# Stepwise substitutions in an antibody Fv modelled against a Bradyrhizobium DUF2188 protein

## The starting design

The starting design was an antibody Fv directed at a DUF2188 domain-containing protein from Bradyrhizobium. Every structure and binding outcome described here was computed, and none was measured.

Target: MARIQHIVTLHNDEWTVVVNGKHSAPYATQKEAIRAAVDAAHADGKAGHDAQVLVQRENHQFRMEWTYGHDPYPPAG

Starting Fv: VH: EVQLVESGGGLVQPGGSLRLSCAASGFTSDIGGTHWVRQAPGKGLEWVASIFLILVGTYYADSVKGRFTISADTSKNTAYLQMNSLRAEDTAVYYCARDGENGMDYWGQGTLVTVSS VL: DIQMTQSPSSLSASVGDRVTITCRASQRNIKGNSVAWYQQKPGKAPKLLIYSASNLQSGVPSRFSGSRSGTDFTLTISSLQPEDFATYYCQQALELSYLTFGQGTKVEIK

This is the structural model for those sequences.
């Protein structure tokens, strides 16, 4: 069991999801990147991993957005 | 109590190398980044480098890319700035800063680097 | 590349004055309210005042405020106090590759 963090971050003026230091293809909006990260983290959690989604705020800080086994899937709203 | 203490500054000749250390204590979270920000005598603040452990990511100002390397040793709660190929324009006080809740809330006292013949 | 152009570079003011400092971001740098403001006094490390363009950091007096209009970000001190004589810096705070500061505005006693 490994902890897998999916980090939604702004890179080159585009939203991406970072997993283990590797950036995804870009998303048009933060919301789209968050949903993709949650879907991927849910799949990791189903596979037995400790999966989380963190999101870069409008500054360079991060917040915990979603945790497998703690937050609902699909995410509310 | 959160504290950051820089060390490793000094006088060095052009082309030389120096390693700065930033020892941190009192932190309960590692989500934020650790940063080096420098200030040349009588000048403004210049961001130099950042490390975000959760991203496995390091970021550098264009003026130092290829010459400086930021790293961290989590077992010692210490970040480092390895400075190679130093130039006179690198002369500055180097601050270590670390993110709090909303921005760079925590700063050390600074360590002076002088690059001179 | 993110550039923050700050104006004025210095100003002189009296206690009680309203002071306004502007930071202009290049168009490529503007996503949301991604600018922070810092205060630095001589011999001291900078202190965060404003984050996300308009949010006041905890412990910062309410005479400080921030706003955005297009590519212009503004720090306002509504009634300058003796302890506010310092240098102020804006910073692009969102794009991790370029956490760049403006060149600074020195606020001096008149």
């Amino acid at each position: 069991m490994a902890r897998i963090q999916h980090i939604v971050t702004l890179h080159n003026d585009e939203w991406t999801v970072v997993v283990n230091g590797k950036h995804s293809a870009p998303y048009a909006t933060q919301k789209e990147a968050i949903r993709a990260a949650v879907d991927a983290a849910h799949a990791d959690g189903k596979a037995g991993h400790d999966a989380q989604v963190l999101v870069q705020r409008e500054n360079h800080q991060f917040r915990m957005e979603w945790t497998y086994g703690h937050d609902p899937y699909p995410p509310a709203g | 109590e959160v504290q950051l203490v820089e060390s490793g500054g000094g006088l060095v000749q052009p082309g030389g190398s120096l390693r700065l250390s930033c020892a941190a204590s009192g932190f309960t979270s590692d989500i934020g980044g650790t940063h080096w920000v420098r200030q040349a005598p009588g000048k403004g603040l210049e961001w130099v480098a950042s490390i975000f452990l959760i991203l496995v990511g390091t970021y550098y100002a264009d003026s130092v890319k290829g010459r400086f390397t930021i790293s961290a040793d989590t077992s010692k709660n210490t970040a480092y700035l390895q400075m190679n190929s130093l130039r006179a324009e690198d002369t500055a006080v180097y601050y270590c800063a670390r993110d709090g809740e909303n921005g760079m809330d925590y700063w050390g006292q600074g360590t002076l680097v002088t690059v001179s013949s | 590349d993110i550039q923050m152009t700050q104006s004025p570079s210095s100003l002189s003011a009296s206690v009680g004055d309203r002071v306004t400092i502007t930071c202009r971001a290049s168009q490529r740098n503007i996503k949301g309210n991604s600018v922070a403001w810092y205060q630095q006094k001589p011999g001291k490390a900078p202190k965060l005042l404003i984050y996300s363009a308009s949010n006041l950091q905890s412990g910062v007096p309410s005479r400080f405020s921030g706003s955005r209009s297009g590519t212009d970000f503004t720090l306002t001190i509504s009634s300058l106090q003796p302890e506010d004589f310092a240098t102020y810096y804006c910073q692009q705070a969102l794009e991790l590759s370029y956490l760049t500061f403006g060149q600074g505005t020195k606020v001096e006693i008149k």

Binder residues are labelled HC (heavy chain) or LC (light chain) and numbered sequentially along each chain. Unlabelled residues belong to the target.

In the starting model, CDR-H3 and CDR-L3 converged on the target loop from Arg57 to Gln61. CDR-H1 and CDR-H2 covered a hydrophobic patch formed by the strand residues Ile7, Val18, Leu54 and Phe62, while CDR-L1 and CDR-L3 reached Leu10 through Asp13. Each step was made on, and compared with, the best design up to that point, called the reference.

## Step 1: HC Phe52 to His

HC Phe52, in CDR-H2, packed against His60 and Phe62. In the presence of histidine, predicted binding appeared diminished, and the substitution was dropped. HC His52 made no consistent contact with the target. Its smaller, more polar ring probably filled this aromatic site less well.

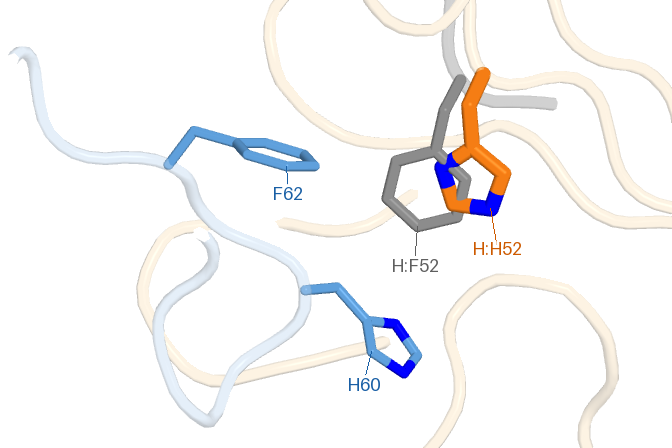
HC Phe52 to His near His60 and Phe62, with the old side chain gray, the new one orange and target residues blue. Dashes in these pictures mark polar contacts in a single prediction; the discussion ignores those that don't recur across predictions.

## Step 2: LC Leu99 to His

LC Leu99, in CDR-L3, rested against His60. Put simply, histidine was predicted to make the binder stick about as tightly as before, and the reference stood. LC His99 kept the packing and added a hydrogen bond to His60. Heavy-chain contacts also shifted, with packing on Ile7, Gly21 and Leu54 lost, which may have offset any gain.

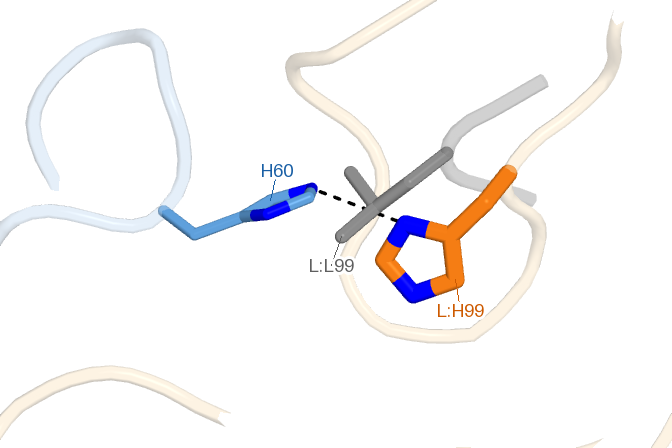
LC Leu99 to His, shown with His60.

## Step 3: HC Asp99 to Leu

HC Asp99, in CDR-H3, hydrogen-bonded to His60 and Gln61 and packed against the latter. With leucine, affinity was expected to decrease, so aspartate stayed. The variant could not be placed reliably on the target. Leucine has no side-chain acceptor, and probably left both polar partners unsatisfied.

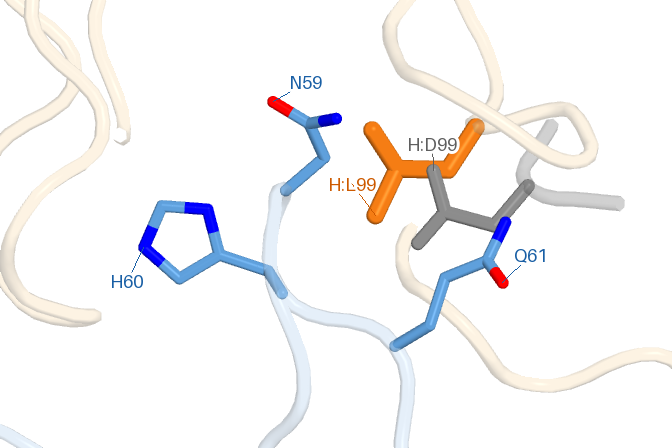
HC Asp99 to Leu, shown with Asn59, His60 and Gln61.

## Step 4: HC Glu101 to Val and LC Leu94 to Met

HC Glu101, in CDR-H3, bonded to Arg57 through its own backbone. LC Leu94, in CDR-L3, packed against Leu10, Gln56 and Glu58 and made a backbone hydrogen bond to Gln56. With both substitutions present, predicted binding appeared greatly diminished, and neither was kept. No dependable model of the complex emerged, and the effects of the two changes could not be separated.

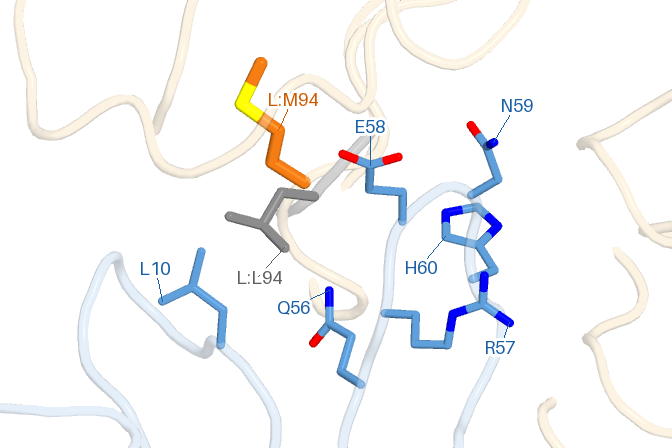
LC Leu94 to Met, shown with Leu10 and Gln56 through His60.

## Step 5: LC Ser34 to Asn and LC Tyr51 to Thr

LC Ser34, in CDR-L1, grazed Glu58, and the framework residue LC Tyr51 lay in marginal contact with Arg57 and Asn59. The pair made the modelled binder stick less tightly and was discarded. LC Asn34 packed against Glu58 and bonded to its backbone, whereas LC Thr51 had no lasting target contact. These local changes did not explain the decline or show which substitution caused it.

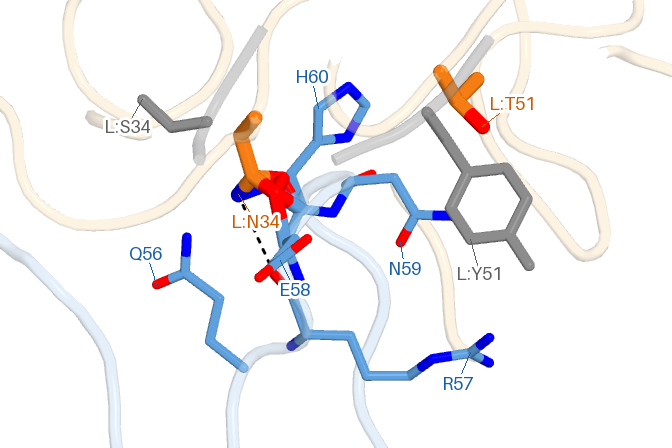
LC Ser34 to Asn and LC Tyr51 to Thr, shown with Gln56 through His60.

## Step 6: HC Glu101 to Ile

This step changed only HC Glu101, whose backbone bonded to Arg57. With isoleucine, expected affinity fell sharply, and the reference was retained. The binding orientation became uncertain. A backbone bond does not itself require glutamate, so the branched side chain may have altered the loop's shape, or a longer-range attraction to Arg57 may have been lost.

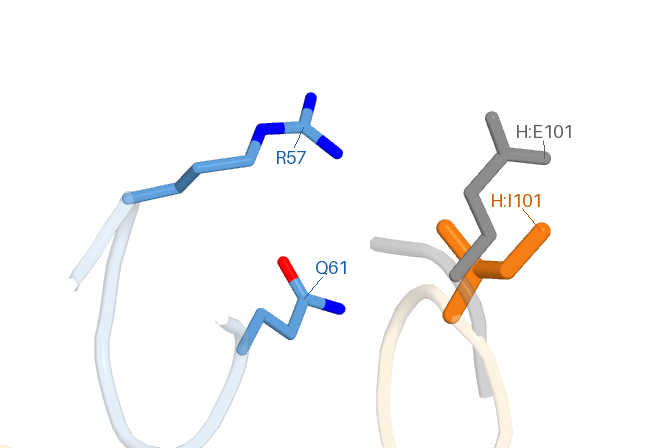
HC Glu101 to Ile, shown with Arg57 and Gln61.

## Step 7: HC Glu101 to Tyr

The same Arg57-bonded residue was next replaced with an aromatic one. In the presence of tyrosine, computed binding appeared much diminished, and glutamate stayed. Again no reliable placement was found. Tyrosine does not branch next to the backbone as valine and isoleucine do, so branching alone was an insufficient explanation. All three replaced an acid with a largely hydrophobic group, suggesting that charge or polarity mattered.

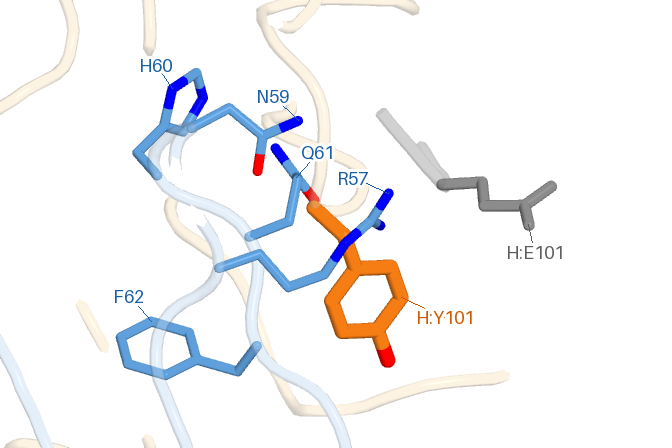
HC Glu101 to Tyr, overlaid on the reference pose, with Arg57 and Asn59 through Phe62.

## Step 8: HC Val56 to Glu

HC Val56, in CDR-H2, lay against Gly21 in a target loop. Glutamate left the binder predicted to stick much as before, and was not adopted. HC Glu56 still packed against Gly21. Acceptance of a charge suggested an exposed position at the rim of the interface.

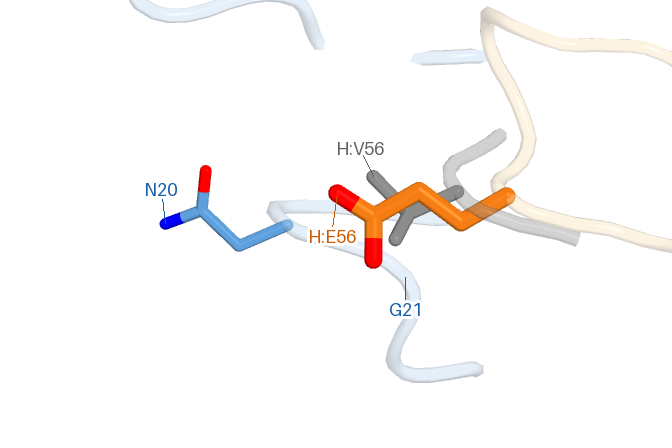
HC Val56 to Glu, shown with Asn20 and Gly21.

## Step 9: HC Gly100 to Asn

HC Gly100, in CDR-H3, only brushed Gln61. With asparagine, affinity was expected to decrease steeply, and glycine was retained. The variant had no well-defined position on the target. Glycine may have provided clearance, or a backbone conformation that positioned its hydrogen-bonding neighbours.

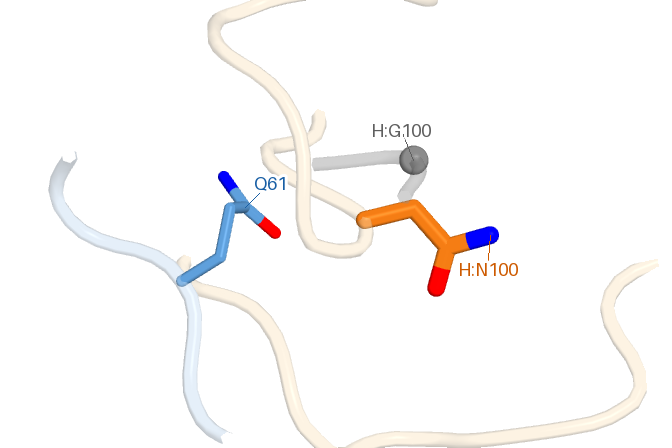
HC Gly100 to Asn, overlaid on the reference pose, with Gln61.

## Step 10: HC Phe52 to Tyr and HC Val56 to Gln

In CDR-H2, HC Phe52 packed against His60 and Phe62, and HC Val56 against Gly21. In the presence of both substitutions, predicted binding appeared essentially unaffected, and the reference stood. HC Tyr52 kept only the His60 contact, while HC Gln56 shifted to pack against and hydrogen-bond with Asn20. A six-membered ring against His60 may have sufficed, although compensation between the substitutions could not be excluded.

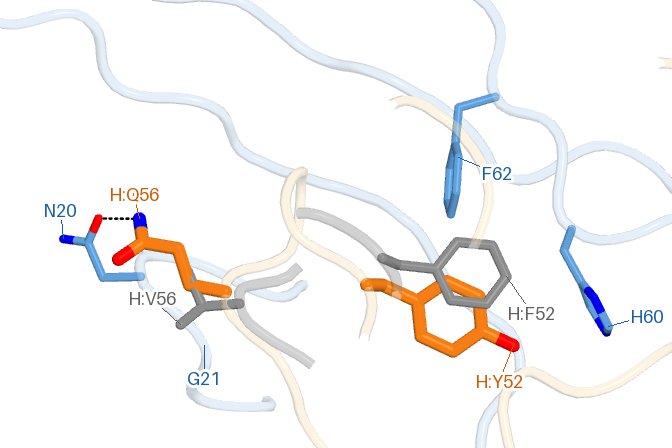
HC Phe52 to Tyr and HC Val56 to Gln, shown with Asn20, Gly21, His60 and Phe62.

## Step 11: HC Asn102 to Ala

HC Asn102, in CDR-H3, bonded to Arg57 through its side chain and to Asn59 through its backbone. Put simply, alanine was predicted to leave the binder sticking about as well, and it was not carried forward. The Arg57 bond disappeared, the Asn59 bond persisted, and the backbone of HC Gly100 gained a bond to Gln61. The side-chain bond thus seemed dispensable.

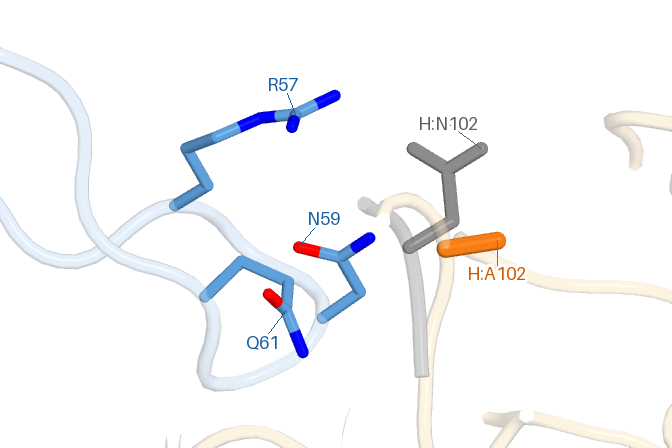
HC Asn102 to Ala, shown with Arg57, Asn59 and Gln61.

## Step 12: LC Glu95 to Asp

LC Glu95, in CDR-L3, packed against His11 and hydrogen-bonded to the backbone of Asn12 and Asp13. With aspartate, expected affinity increased greatly, and this variant became the reference. LC Asp95 kept those contacts and added packing on Leu10. LC Leu96 gained a main-chain hydrogen bond with Leu10, and HC Tyr59 packed against His11. The shorter side chain probably drew CDR-L3 closer to the strand, outweighing the nearby like charge of Asp13.

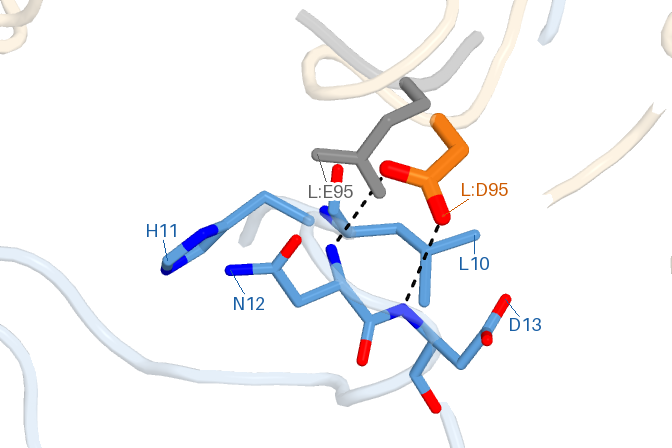
LC Glu95 to Asp, shown with Leu10, His11, Asn12 and Asp13.

## Step 13: LC Ala93 to Tyr

LC Ala93, in CDR-L3, packed against Asn59 and shared a hydrogen bond with the main chain of His60. In the presence of tyrosine, predicted binding appeared strongly diminished, and alanine stayed. LC Tyr93 packed against both residues and still bonded to His60, but the pairing of the two backbones was lost, as was some CDR-H2 packing on Ile7, Gly21 and Phe62. The large ring probably displaced the target loop.

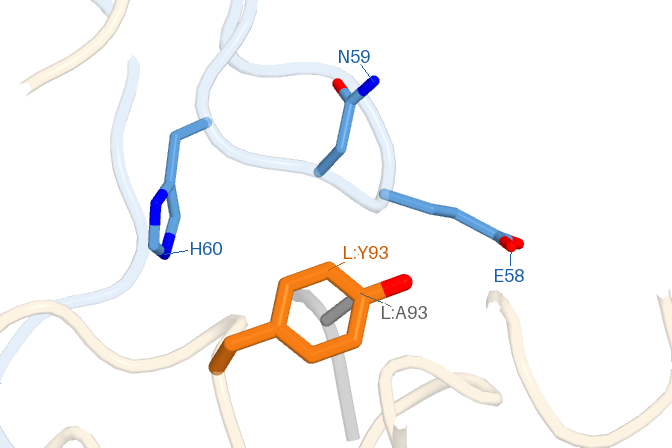
LC Ala93 to Tyr, shown with Glu58, Asn59 and His60.

## Step 14: LC Leu99 to Trp

This step returned to LC Leu99, which lay against His60. Tryptophan made the modelled binder stick less tightly and was dropped. LC Trp99 still touched His60, but HC Asn102 lost its bond to Arg57 and HC Asp99 its packing on Gln61. A site that had accepted histidine was probably too confined for a double ring.

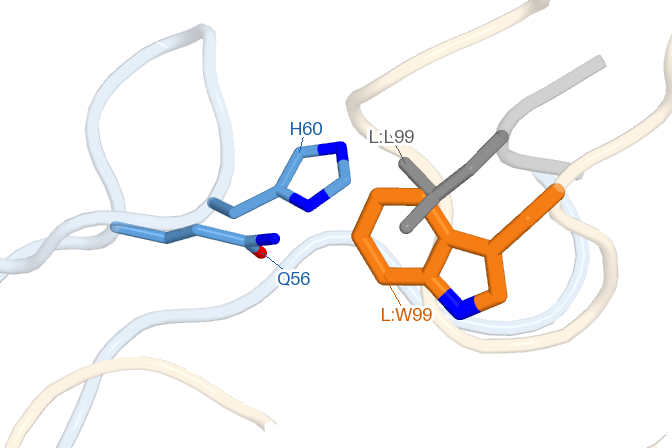
LC Leu99 to Trp, shown with Gln56 and His60.

## Step 15: LC Ala93 to His

LC Ala93, set against Asn59 and the His60 backbone, was replaced with histidine. Affinity was expected to decrease, and the reference was unchanged. LC His93 preserved the backbone pairing and packed against Asn59 and His60, but LC Leu99 lost contact with His60. Crowding again seemed likely, with the smaller ring costing less than tyrosine.

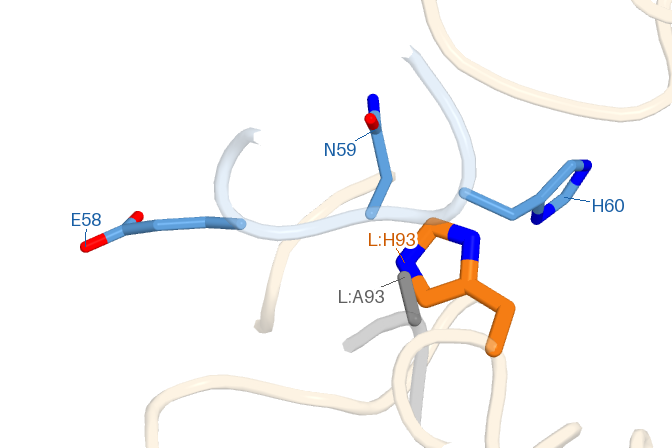
LC Ala93 to His, shown with Glu58, Asn59 and His60.

## Step 16: HC Val56 to Gln and LC Leu94 to Tyr

HC Val56 touched Gly21. LC Leu94 packed against Leu10, Trp15, Gln56 and Glu58, with a backbone bond to Gln56. In the presence of both substitutions, predicted binding appeared enhanced, and the variant became the reference. HC Gln56 remained against Gly21, while LC Tyr94 kept the leucine's contacts and extended to Arg57 and Asn59. The backbone of HC Gly103 gained a bond to Gln61, and those of LC Ile30 and LC Lys31 bonded to Asp13. The broad ring may have filled its partly polar site better, but neither substitution was tested alone.

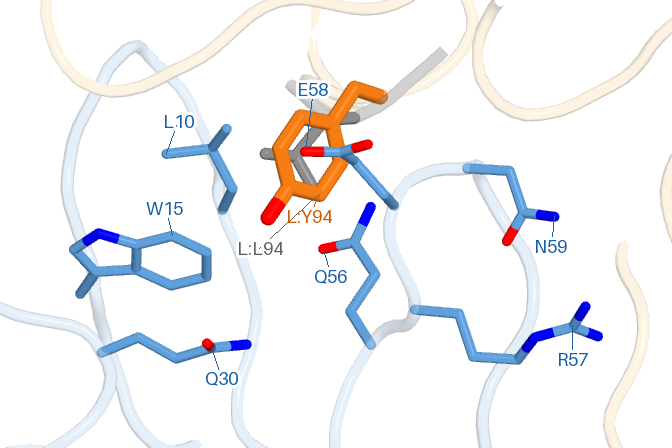
LC Leu94 to Tyr, shown with Leu10, Trp15, Gln30 and Gln56 through Asn59.

## Step 17: HC Asn102 to His

HC Asn102 still bonded to Arg57 and, through its backbone, to Asn59. Histidine was predicted to make the binder stick less tightly and was not kept. Of these bonds only the one to Asn59 remained, and the backbone bonds gained in the preceding step were lost. Because alanine had given up the Arg57 bond without evident cost, the ring's bulk was the likelier cause.

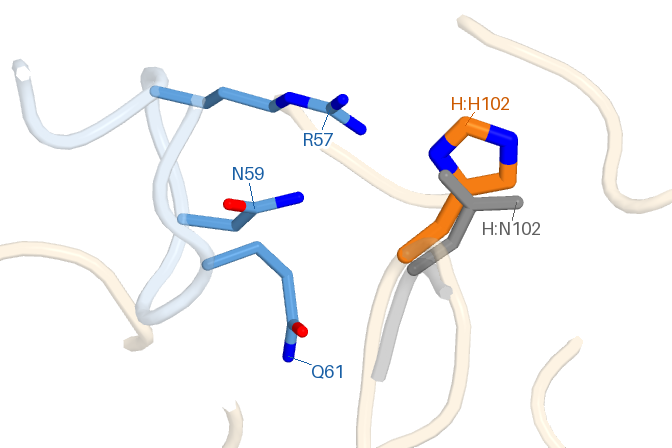
HC Asn102 to His, shown with Arg57, Asn59 and Gln61.

## The final design

The best design was that of step 16, carrying LC Glu95 to Asp, HC Val56 to Gln and LC Leu94 to Tyr. Its interface was modelled with confidence, and it was predicted to bind far better than the starting design.

Final Fv: VH: EVQLVESGGGLVQPGGSLRLSCAASGFTSDIGGTHWVRQAPGKGLEWVASIFLILQGTYYADSVKGRFTISADTSKNTAYLQMNSLRAEDTAVYYCARDGENGMDYWGQGTLVTVSS VL: DIQMTQSPSSLSASVGDRVTITCRASQRNIKGNSVAWYQQKPGKAPKLLIYSASNLQSGVPSRFSGSRSGTDFTLTISSLQPEDFATYYCQQAYDLSYLTFGQGTKVEIK

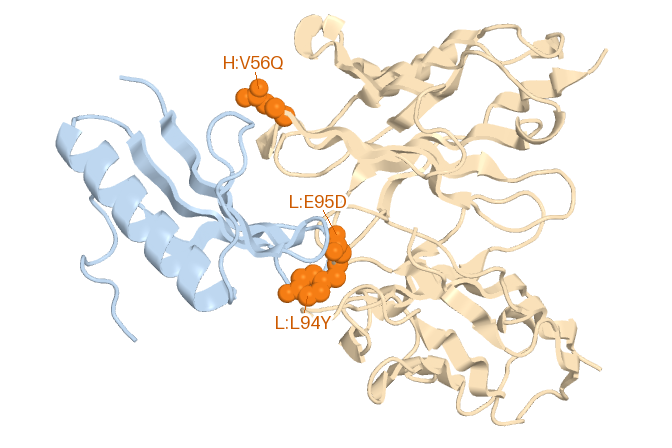
The final complex, with the target pale blue, the binder pale orange and the side chains that differ from the start as orange spheres.

## What the predictions favored against this target

The predictions favored a close fit around the loop from Arg57 to Gln61. In CDR-H3, this meant a hydrogen-bond acceptor at HC Asp99 for His60 and Gln61, glycine at HC 100, glutamate at HC 101 and a compact residue at HC 102. In CDR-L3, it meant a small side chain at LC 93 and a medium one at LC 99.

Against Leu10 through Asp13, they favored the short acid LC Asp95, which bonded to the target backbone. LC Tyr94, introduced together with HC Gln56, spanned the site between Leu10, Trp15 and the Arg57 loop. A phenyl-type ring suited HC 52 beside His60, and HC Ile31, HC Ile54 and HC Leu55 covered the hydrophobic strand surface, although these three were never varied. HC 56 tolerated polar and charged residues.

The predictions disfavored hydrophobic replacements at HC 99 and HC 101, asparagine at HC 100, histidine at HC 52 or HC 102, and bulky rings at LC 93 or LC 99, even where the new side chain added contacts of its own.